How does an antibody grip a small helical protein whose surface mixes many charged side chains with scattered nonpolar ones? Salt bridges, hydrogen bonds and nonpolar packing are all on offer, but each contact must repay the cost of displacing water. The target is the exodeoxyribonuclease 7 small subunit from Chloroflexota, and the binder is an antibody Fv. Every structure and binding effect described here is a computational prediction, with nothing measured.

Target sequence: MVKKKPKIEMSFEEAVEQLKTTTEELEQGKLSLDRAMELYENGMELATYCFELLNKAEIKIQEINVNHQIDLDKEE

Starting binder: VH: EVQLVESGGGLVQPGGSLRLSCAASGFTLSDYGIHWVRQAPGKGLEWVASINLRKDKTYYADSVKGRFTISADTSKNTAYLQMNSLRAEDTAVYYCARGLHYNGPIGYLAYWGQGTLVTVSS VL: DIQMTQSPSSLSASVGDRVTITCRASQSVDNYFAWYQQKPGKAPKLLIYSVSRLHSGVPSRFSGSRSGTDFTLTISSLQPEDFATYYCQQDDSTSATFGEGTKVEIK

Backbone model:
């Protein structure tokens, strides 16, 4: 049976902070290749997660905009 | 707020078994590794075991390999250390700890519980 | 297996002194290296990670550095609350090793 990675469950704000910290460690340098690759992978996972949360927020904003347009149409 | 609470310590005879629990709150176990570190009375710190659920990996110090098993129950947000074939030299305060970074290294232990005492004595 | 040789095992110093503690790795390690402070009856606290980065809330009088396999913790001006035992730690991806500790006594 193929094992699935657990979902990331932290808040957007926590994920951004963790991504910042991971990026800062990569920029500092002086890591073994294996360590740098591990940090890079972690950063990619966090960035992807942040992007997924932003996409959900964008969809919600579009729903709000559609509902607002519907309300304006009814007021006429 | 991140909190870790150990429980399950006590007095046990050599050759016996004991299971420690580390109840976590303020974060999800699958986002961060959980680590056990022990300290014998009047002695220094010794890393014992780590679990990384995201990587599906467990790690053990040579001194406990084959006798101790680390595990976790994500539904209870709790990690465990099963200790078998206990020896007098396993007598220590056992701390559980969480790393500083998402899915980070074994070290960089930023959050610690209060510790639970295990005494292995005849 | 990587050994961490921490020195000195203990020291006494006056308030205001500059204190230096060293850990030597038995072989080359990367910068996944940390320092901890522990007061009697308490769990350790993370002071420094990535050789030289201060953990949140750690006073700026603490600093860390590296030269080859020698890692150094410095307290620039010792304060009374700095009475504690200090431990270094390295991480080789599959295990972690603490130094033996340095007890810092004030006065």
């Amino acid at each position: 049976m193929v094992k699935k990675k657990p979902k990331i469950e932290m808040s957007f704000e926590e994920a951004v902070e963790q991504l910042k910290t991971t990026t800062e460690e990569l920029e500092q340098g002086k890591l073994s290749l294996d360590r740098a690759m591990e940090l890079y992978e972690n950063g990619m996972e966090l960035a992807t997660y942040c992007f997924e949360l932003l996409n959900k927020a964008e969809i919600k904003i579009q729903e709000i905009n559609v509902n607002h347009q519907i309300d304006l149409d009814k007021e006429e | 707020e991140v909190q870790l609470v150990e429980s399950g310590g006590g007095l046990v005879q050599p050759g016996g078994s004991l299971r420690l629990s580390c109840a976590a709150s303020g974060f999800t176990l699958s986002d961060y590794g959980i680590h056990w570190v022990r300290q014998a009375p009047g002695k220094g710190l010794e890393w014992v075991a780590s679990i990384n659920l995201r990587k599906d990996k467990t790690y053990y110090a040579d001194s406990v390999k084959g006798r101790f098993t680390i595990s976790a129950d994500t539904s209870k947000n709790t990690a465990y250390l099963q200790m078998n074939s206990l020896r007098a030299e396993d007598t220590a305060v056992y701390y559980c700890a969480r790393g500083l970074h998402y899915n980070g290294p074994i070290g960089y232990l930023a959050y610690w519980g209060q510790g639970t005492l295990v005494t292995v004595s005849s | 297996d990587i050994q961490m040789t921490q020195s000195p095992s203990s020291l006494s110093a006056s308030v205001g002194d500059r204190v230096t503690i060293t850990c030597r790795a038995s072989q080359s390690v990367d910068n996944y290296f940390a320092w901890y402070q522990q007061k009697p009856g308490k769990a350790p606290k993370l002071l420094i990670y990535s050789v030289s980065r201060l953990h949140s809330g750690v006073p700026s009088r603490f600093s860390g550095s590296r030269s080859g396999t020698d890692f150094t913790l410095t307290i620039s001006s010792l304060q009374p609350e700095d009475f504690a035992t200090y431990y270094c730690q390295q991480d080789d991806s599959t295990s972690a090793t603490f130094g033996e500790g340095t007890k810092v006594e004030i006065k």

Numbering runs sequentially along each chain. Binder residues are marked HC (heavy chain) or LC (light chain), and unmarked residues are the target's.

Were the binder to carry HC R54S, how would it fare against the starting design? It is predicted to be on par. This CDR-H2 arginine hydrogen-bonds to the backbone of P6, whereas serine only grazes K5 and P6. That bond seems dispensable here, though new packing by HC P105 and HC Y108 may compensate. The starting design remains the best design so far.

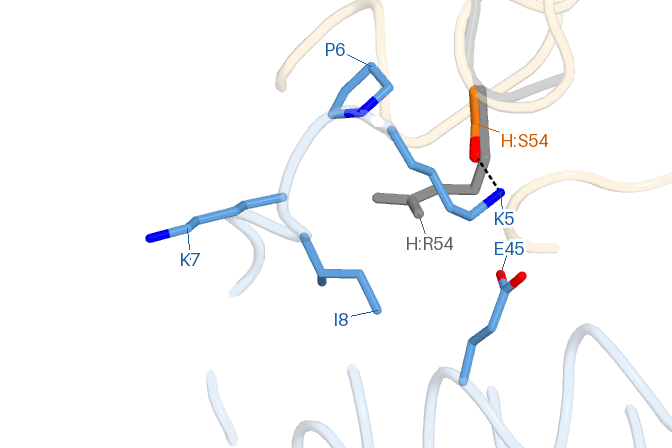
HC R54S beside target K5, P6 and I8, with the old side chain gray, the new one orange and target residues blue. These views use one predicted model apiece and draw its polar contacts as dashes; the text counts only contacts that most of the models share.

True or false: the LC R53K variant and the best design so far bind about equally? True, by prediction. In CDR-L2, lysine keeps arginine's packing against Q28 but loses the salt bridge to E24, which suggests that this pair contributes little.

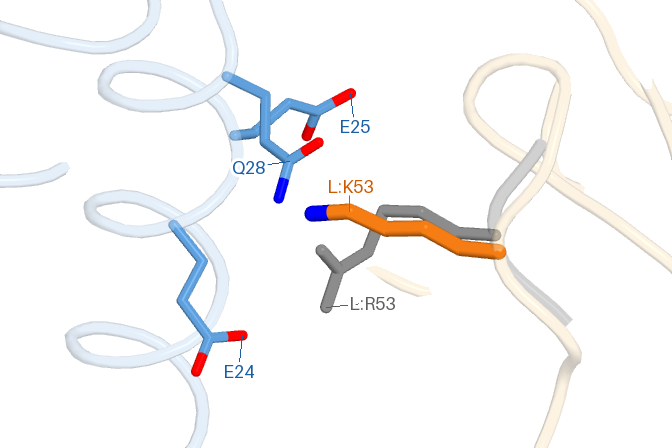
LC R53K with target E24, E25 and Q28.

Is LC D30Q a gain-of-affinity replacement? No, predicted affinity is about the same. Glutamine at this CDR-L1 position gives up aspartate's salt bridge to R35 and contact with L31, but still hydrogen-bonds to S32 and rests against R35. A neutral polar side chain apparently suffices.

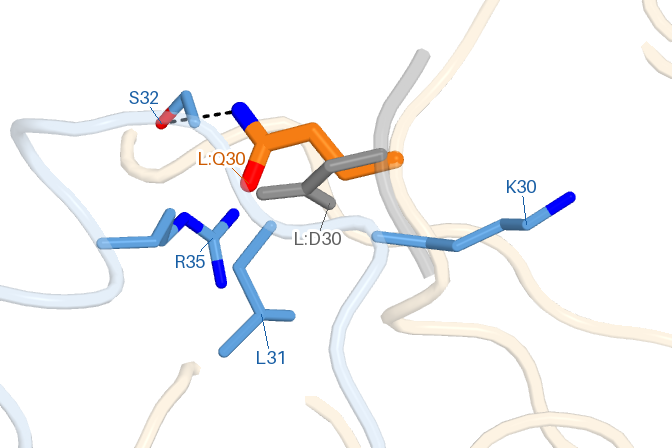
LC D30Q with target L31, S32 and R35.

Does HC K55W at least match the best design so far? No, its predicted binding falls far short. The CDR-H2 lysine forms a salt bridge with E38, while tryptophan lies against E38 and E41 without balancing either charge. CDR-H1 also loses contacts with P6, M10 and Q18, so the bulky ring probably disturbs the wider fit.

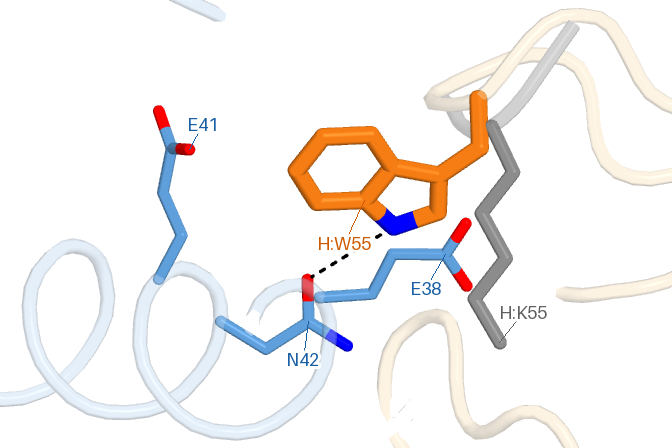
HC K55W near target E38, E41 and N42, with the old binder laid onto the new pose.

How would HC Y102Q change the interaction? It is expected to weaken it. This CDR-H3 tyrosine packs among I8, M10, Q18, N42 and L46 and hydrogen-bonds to E45. Glutamine makes only backbone hydrogen bonds, to Q18 and N42, and likely cannot cover this partly nonpolar patch as a ring does.

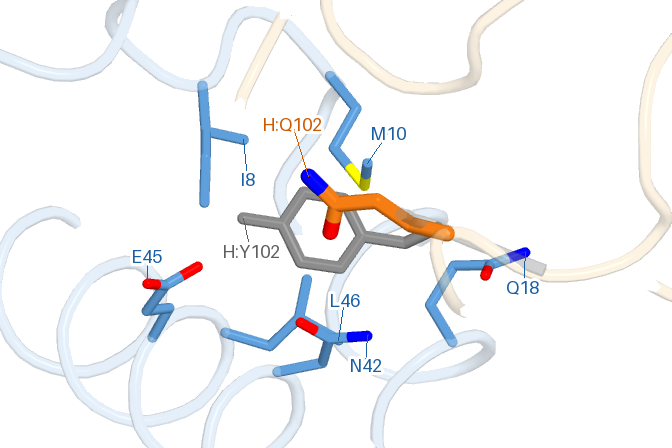
HC Y102Q with target I8, M10, Q18, N42, E45 and L46.

What is the verdict on LC Y32F? Neutral, with modelled binding essentially unchanged. Phenylalanine keeps the CDR-L1 tyrosine's packing on L31 and R35 and adds E25, while HC H101 loses its hydrogen bond to E25. The hydroxyl appears unnecessary.

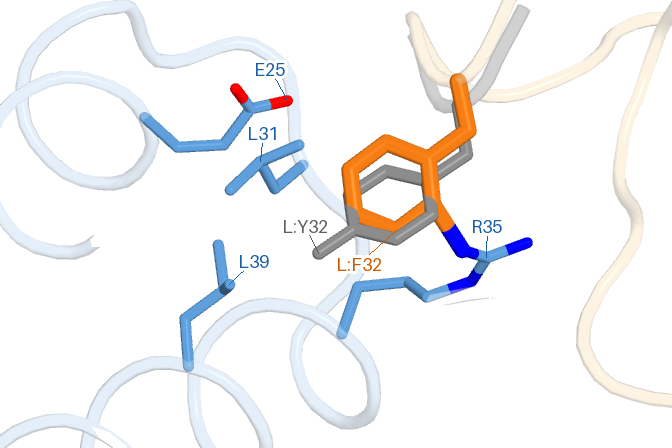
LC Y32F with target E25, L31 and R35.

Were the binder to carry HC D56R, how would it compare? Its predicted binding is about level. The CDR-H2 aspartate pairs with K3, whereas arginine merely brushes K3 and K4. These lysines lie near the target's N-terminus, where flexibility and water may soften a charge reversal.

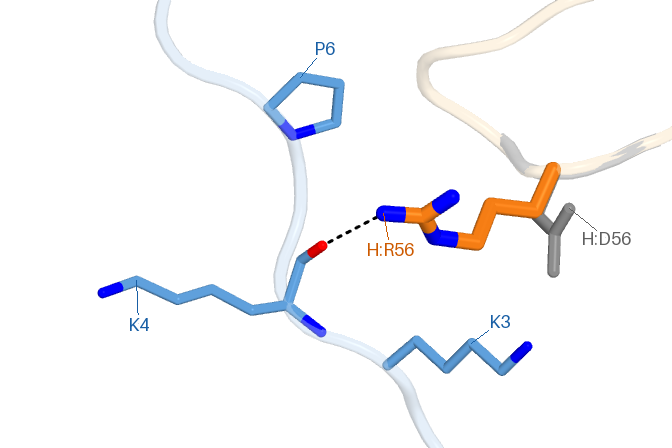
HC D56R with target K3, K4 and P6.

True or false: the HC G104V variant binds about as well as the best design so far? False; it is predicted to bind better, and is carried forward. The CDR-H3 glycine has no steady contact, and valine only skims R35, L39 and N42. Nearby, however, the backbone of HC Y102 gains a hydrogen bond to N42, HC P105 meets E38 and HC Y108 meets E25. Valine may work mainly by restricting the loop to a useful shape.

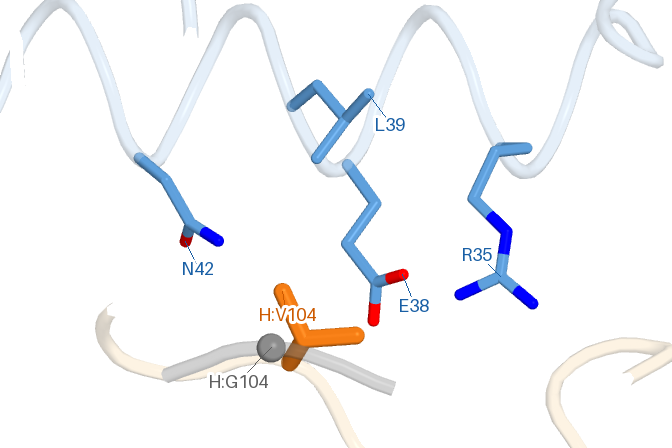
HC G104V with target R35, E38, L39 and N42.

Does HC L100Y bring a gain in affinity? Yes, predicted affinity improves, making this the best design so far. Tyrosine retains the CDR-H3 leucine's backbone hydrogen bond to Q18 and adds packing on T21, while neighbouring HC H101 settles against E25. The broad ring plausibly covers helix surface that leucine leaves exposed.

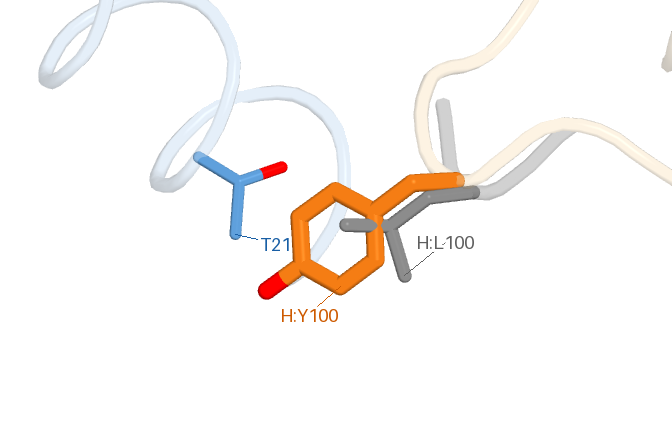
HC L100Y with target T21.

Is LC Y32W at least as good as the best design so far? Yes, it matches it in predicted binding, but is not kept. Tryptophan preserves packing on E25 and R35 and trades L31 for L39. With phenylalanine also tolerated, this position seems to accept aromatic rings without rewarding extra size.

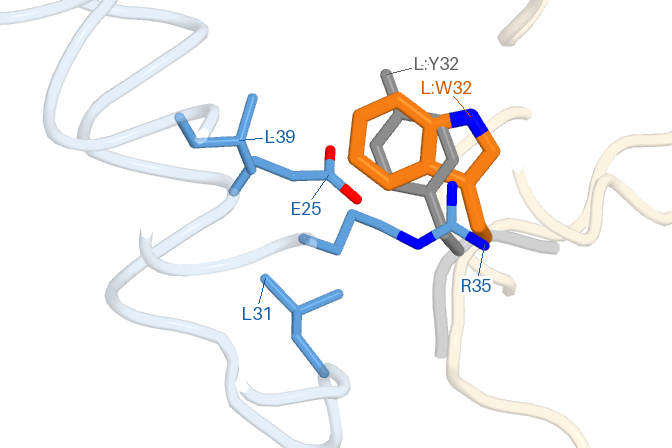
LC Y32W with target E25, L31, R35 and L39.

What would HC H101N do to the interaction? The prediction is weaker binding. The CDR-H3 histidine packs on T21 and E25 and hydrogen-bonds to the backbone of T21. Asparagine offers just a hydrogen bond to E25, and HC Y108 loses its hold on that glutamate. The ring probably both covers the helix and supports neighbouring contacts.

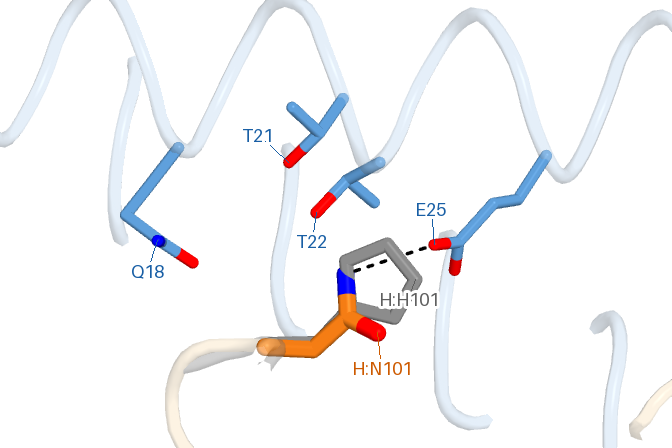
HC H101N with target T21, T22 and E25.

What is the verdict on HC D31L/LC D91S/LC S93L? Favourable: computed binding improves, and all three replacements carry forward. In CDR-H1, HC L31 still packs on I8 and E9 but gives up contact with M10 and aspartate's hydrogen bonds to the target backbone; HC T28 now bonds to the backbone of E9. In CDR-L3, LC S91 holds R35 by a hydrogen bond instead of a salt bridge, and LC L93 exchanges a hydrogen bond to R35 for packing on D34, R35 and E38. Burying less charge and more nonpolar surface may help, but no single replacement can be credited.

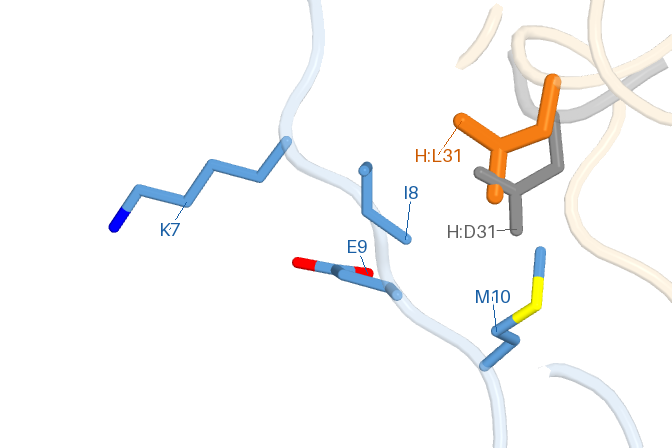
HC D31L with target I8, E9 and M10.

Were the binder to carry HC Y32F/HC L53F/LC R53L, how would it fare? Far worse than the best design so far, by prediction. In CDR-H1, HC F32 lacks tyrosine's hydrogen bond to E14 and only grazes Q18. HC F53 finds no steady contact where leucine brushed P6, and LC L53 touches E24 without a salt bridge. Since lysine lost that bridge harmlessly, suspicion leans toward the HC replacements, though none is isolated.

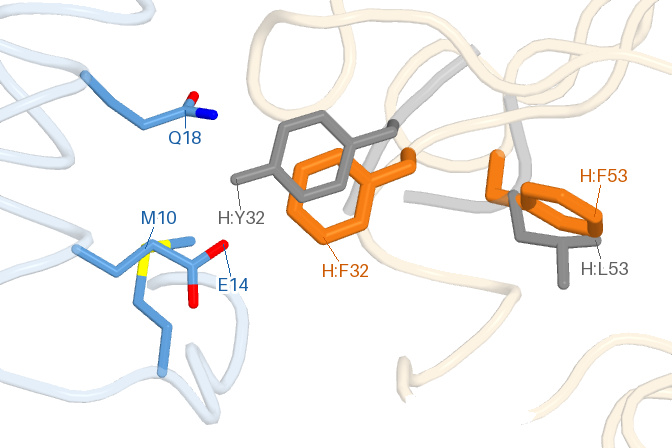
HC Y32F and HC L53F with target M10, E14 and Q18.

True or false: HC Y102T leaves binding about the same? False; predicted binding is far weaker. Threonine makes only a hydrogen bond to N42, giving up all of tyrosine's packing and its bond to E45, while HC Y32 loses its grip on E14 and Q18. Together with the glutamine result, this suggests that the ring anchors the surrounding interface.

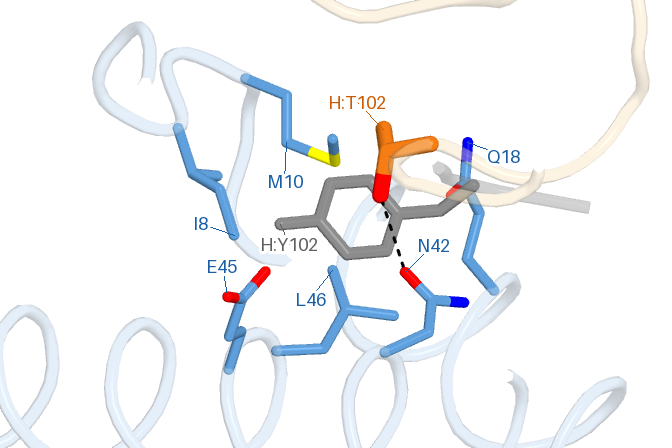
HC Y102T with target I8, M10, Q18, N42, E45 and L46.

Is HC R54Y a gain-of-affinity replacement? No, it reduces predicted affinity. Arginine, although close to the like-charged K5, now packs on K5, P6 and I8 and forms a salt bridge with E45. Tyrosine keeps the K5 and P6 contacts, including the hydrogen bond, but loses I8 and E45. Serine was tolerated when arginine lacked those two contacts, so this position's value may depend on its surroundings.

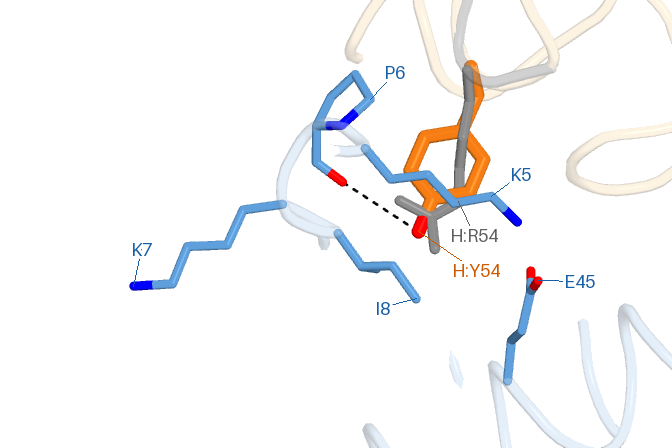
HC R54Y with target K5, P6, I8 and E45.

Does HC S30D/HC H101T/HC V104L at least equal the best design so far? No, its modelled binding falls short. In CDR-H1, aspartate loosens serine's contact with P6. Threonine still packs on T21 and E25 but hydrogen-bonds to E25 instead of the T21 backbone, and HC Y108 again loses its bond to E25. Leucine packs on E38 and L39, which valine only skims. The histidine change echoes the asparagine result, but the blame cannot be apportioned.

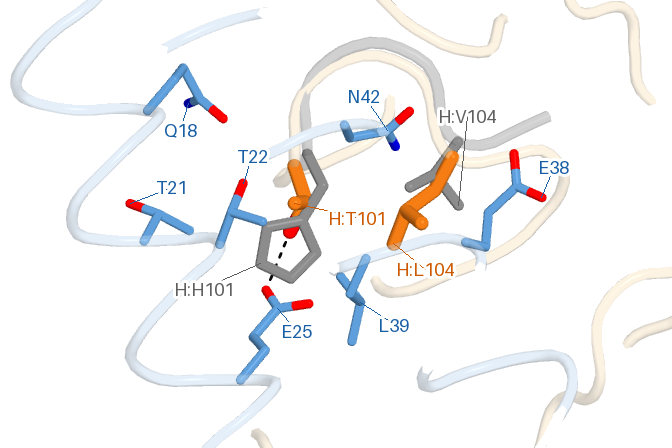
HC H101T and HC V104L with target T21, E25, E38 and L39.

The best design overall carries HC D31L/HC L100Y/HC G104V/LC D91S/LC S93L. It is predicted to bind far better than the starting design, with a confidently modelled interface.

Final binder: VH: EVQLVESGGGLVQPGGSLRLSCAASGFTLSLYGIHWVRQAPGKGLEWVASINLRKDKTYYADSVKGRFTISADTSKNTAYLQMNSLRAEDTAVYYCARGYHYNVPIGYLAYWGQGTLVTVSS VL: DIQMTQSPSSLSASVGDRVTITCRASQSVDNYFAWYQQKPGKAPKLLIYSVSRLHSGVPSRFSGSRSGTDFTLTISSLQPEDFATYYCQQSDLTSATFGEGTKVEIK

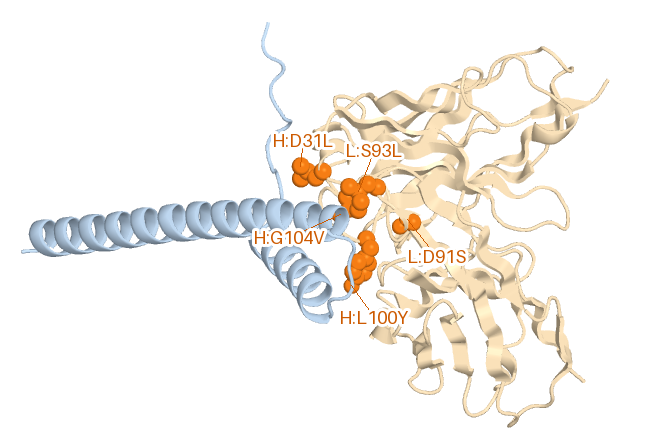
The whole final complex, with the target pale blue, the binder pale orange and side chains that differ from the start as orange spheres.

What, then, does this target want? The predictions favour a CDR-H3 rich in rings: tyrosine at HC 102 against I8, M10, Q18, N42 and L46, tyrosine at HC 100 and histidine at HC 101 around T21, and valine rather than glycine at HC 104. In CDR-H2 they favour positive side chains, with HC K55 facing E38 and, in the final setting, HC R54 reaching E45. On evidence from combined replacements only, they support keeping the hydroxyl of HC Y32 for E14, and using leucines at HC 31 and LC 93 with serine at LC 91.

LC 30, LC 53 and HC 56 tolerate the changes tried, and LC 32 accepts all three large aromatics. The predictions argue against smaller polar side chains at HC 101 or HC 102, and against trading the CDR-H2 positive charges for aromatic bulk.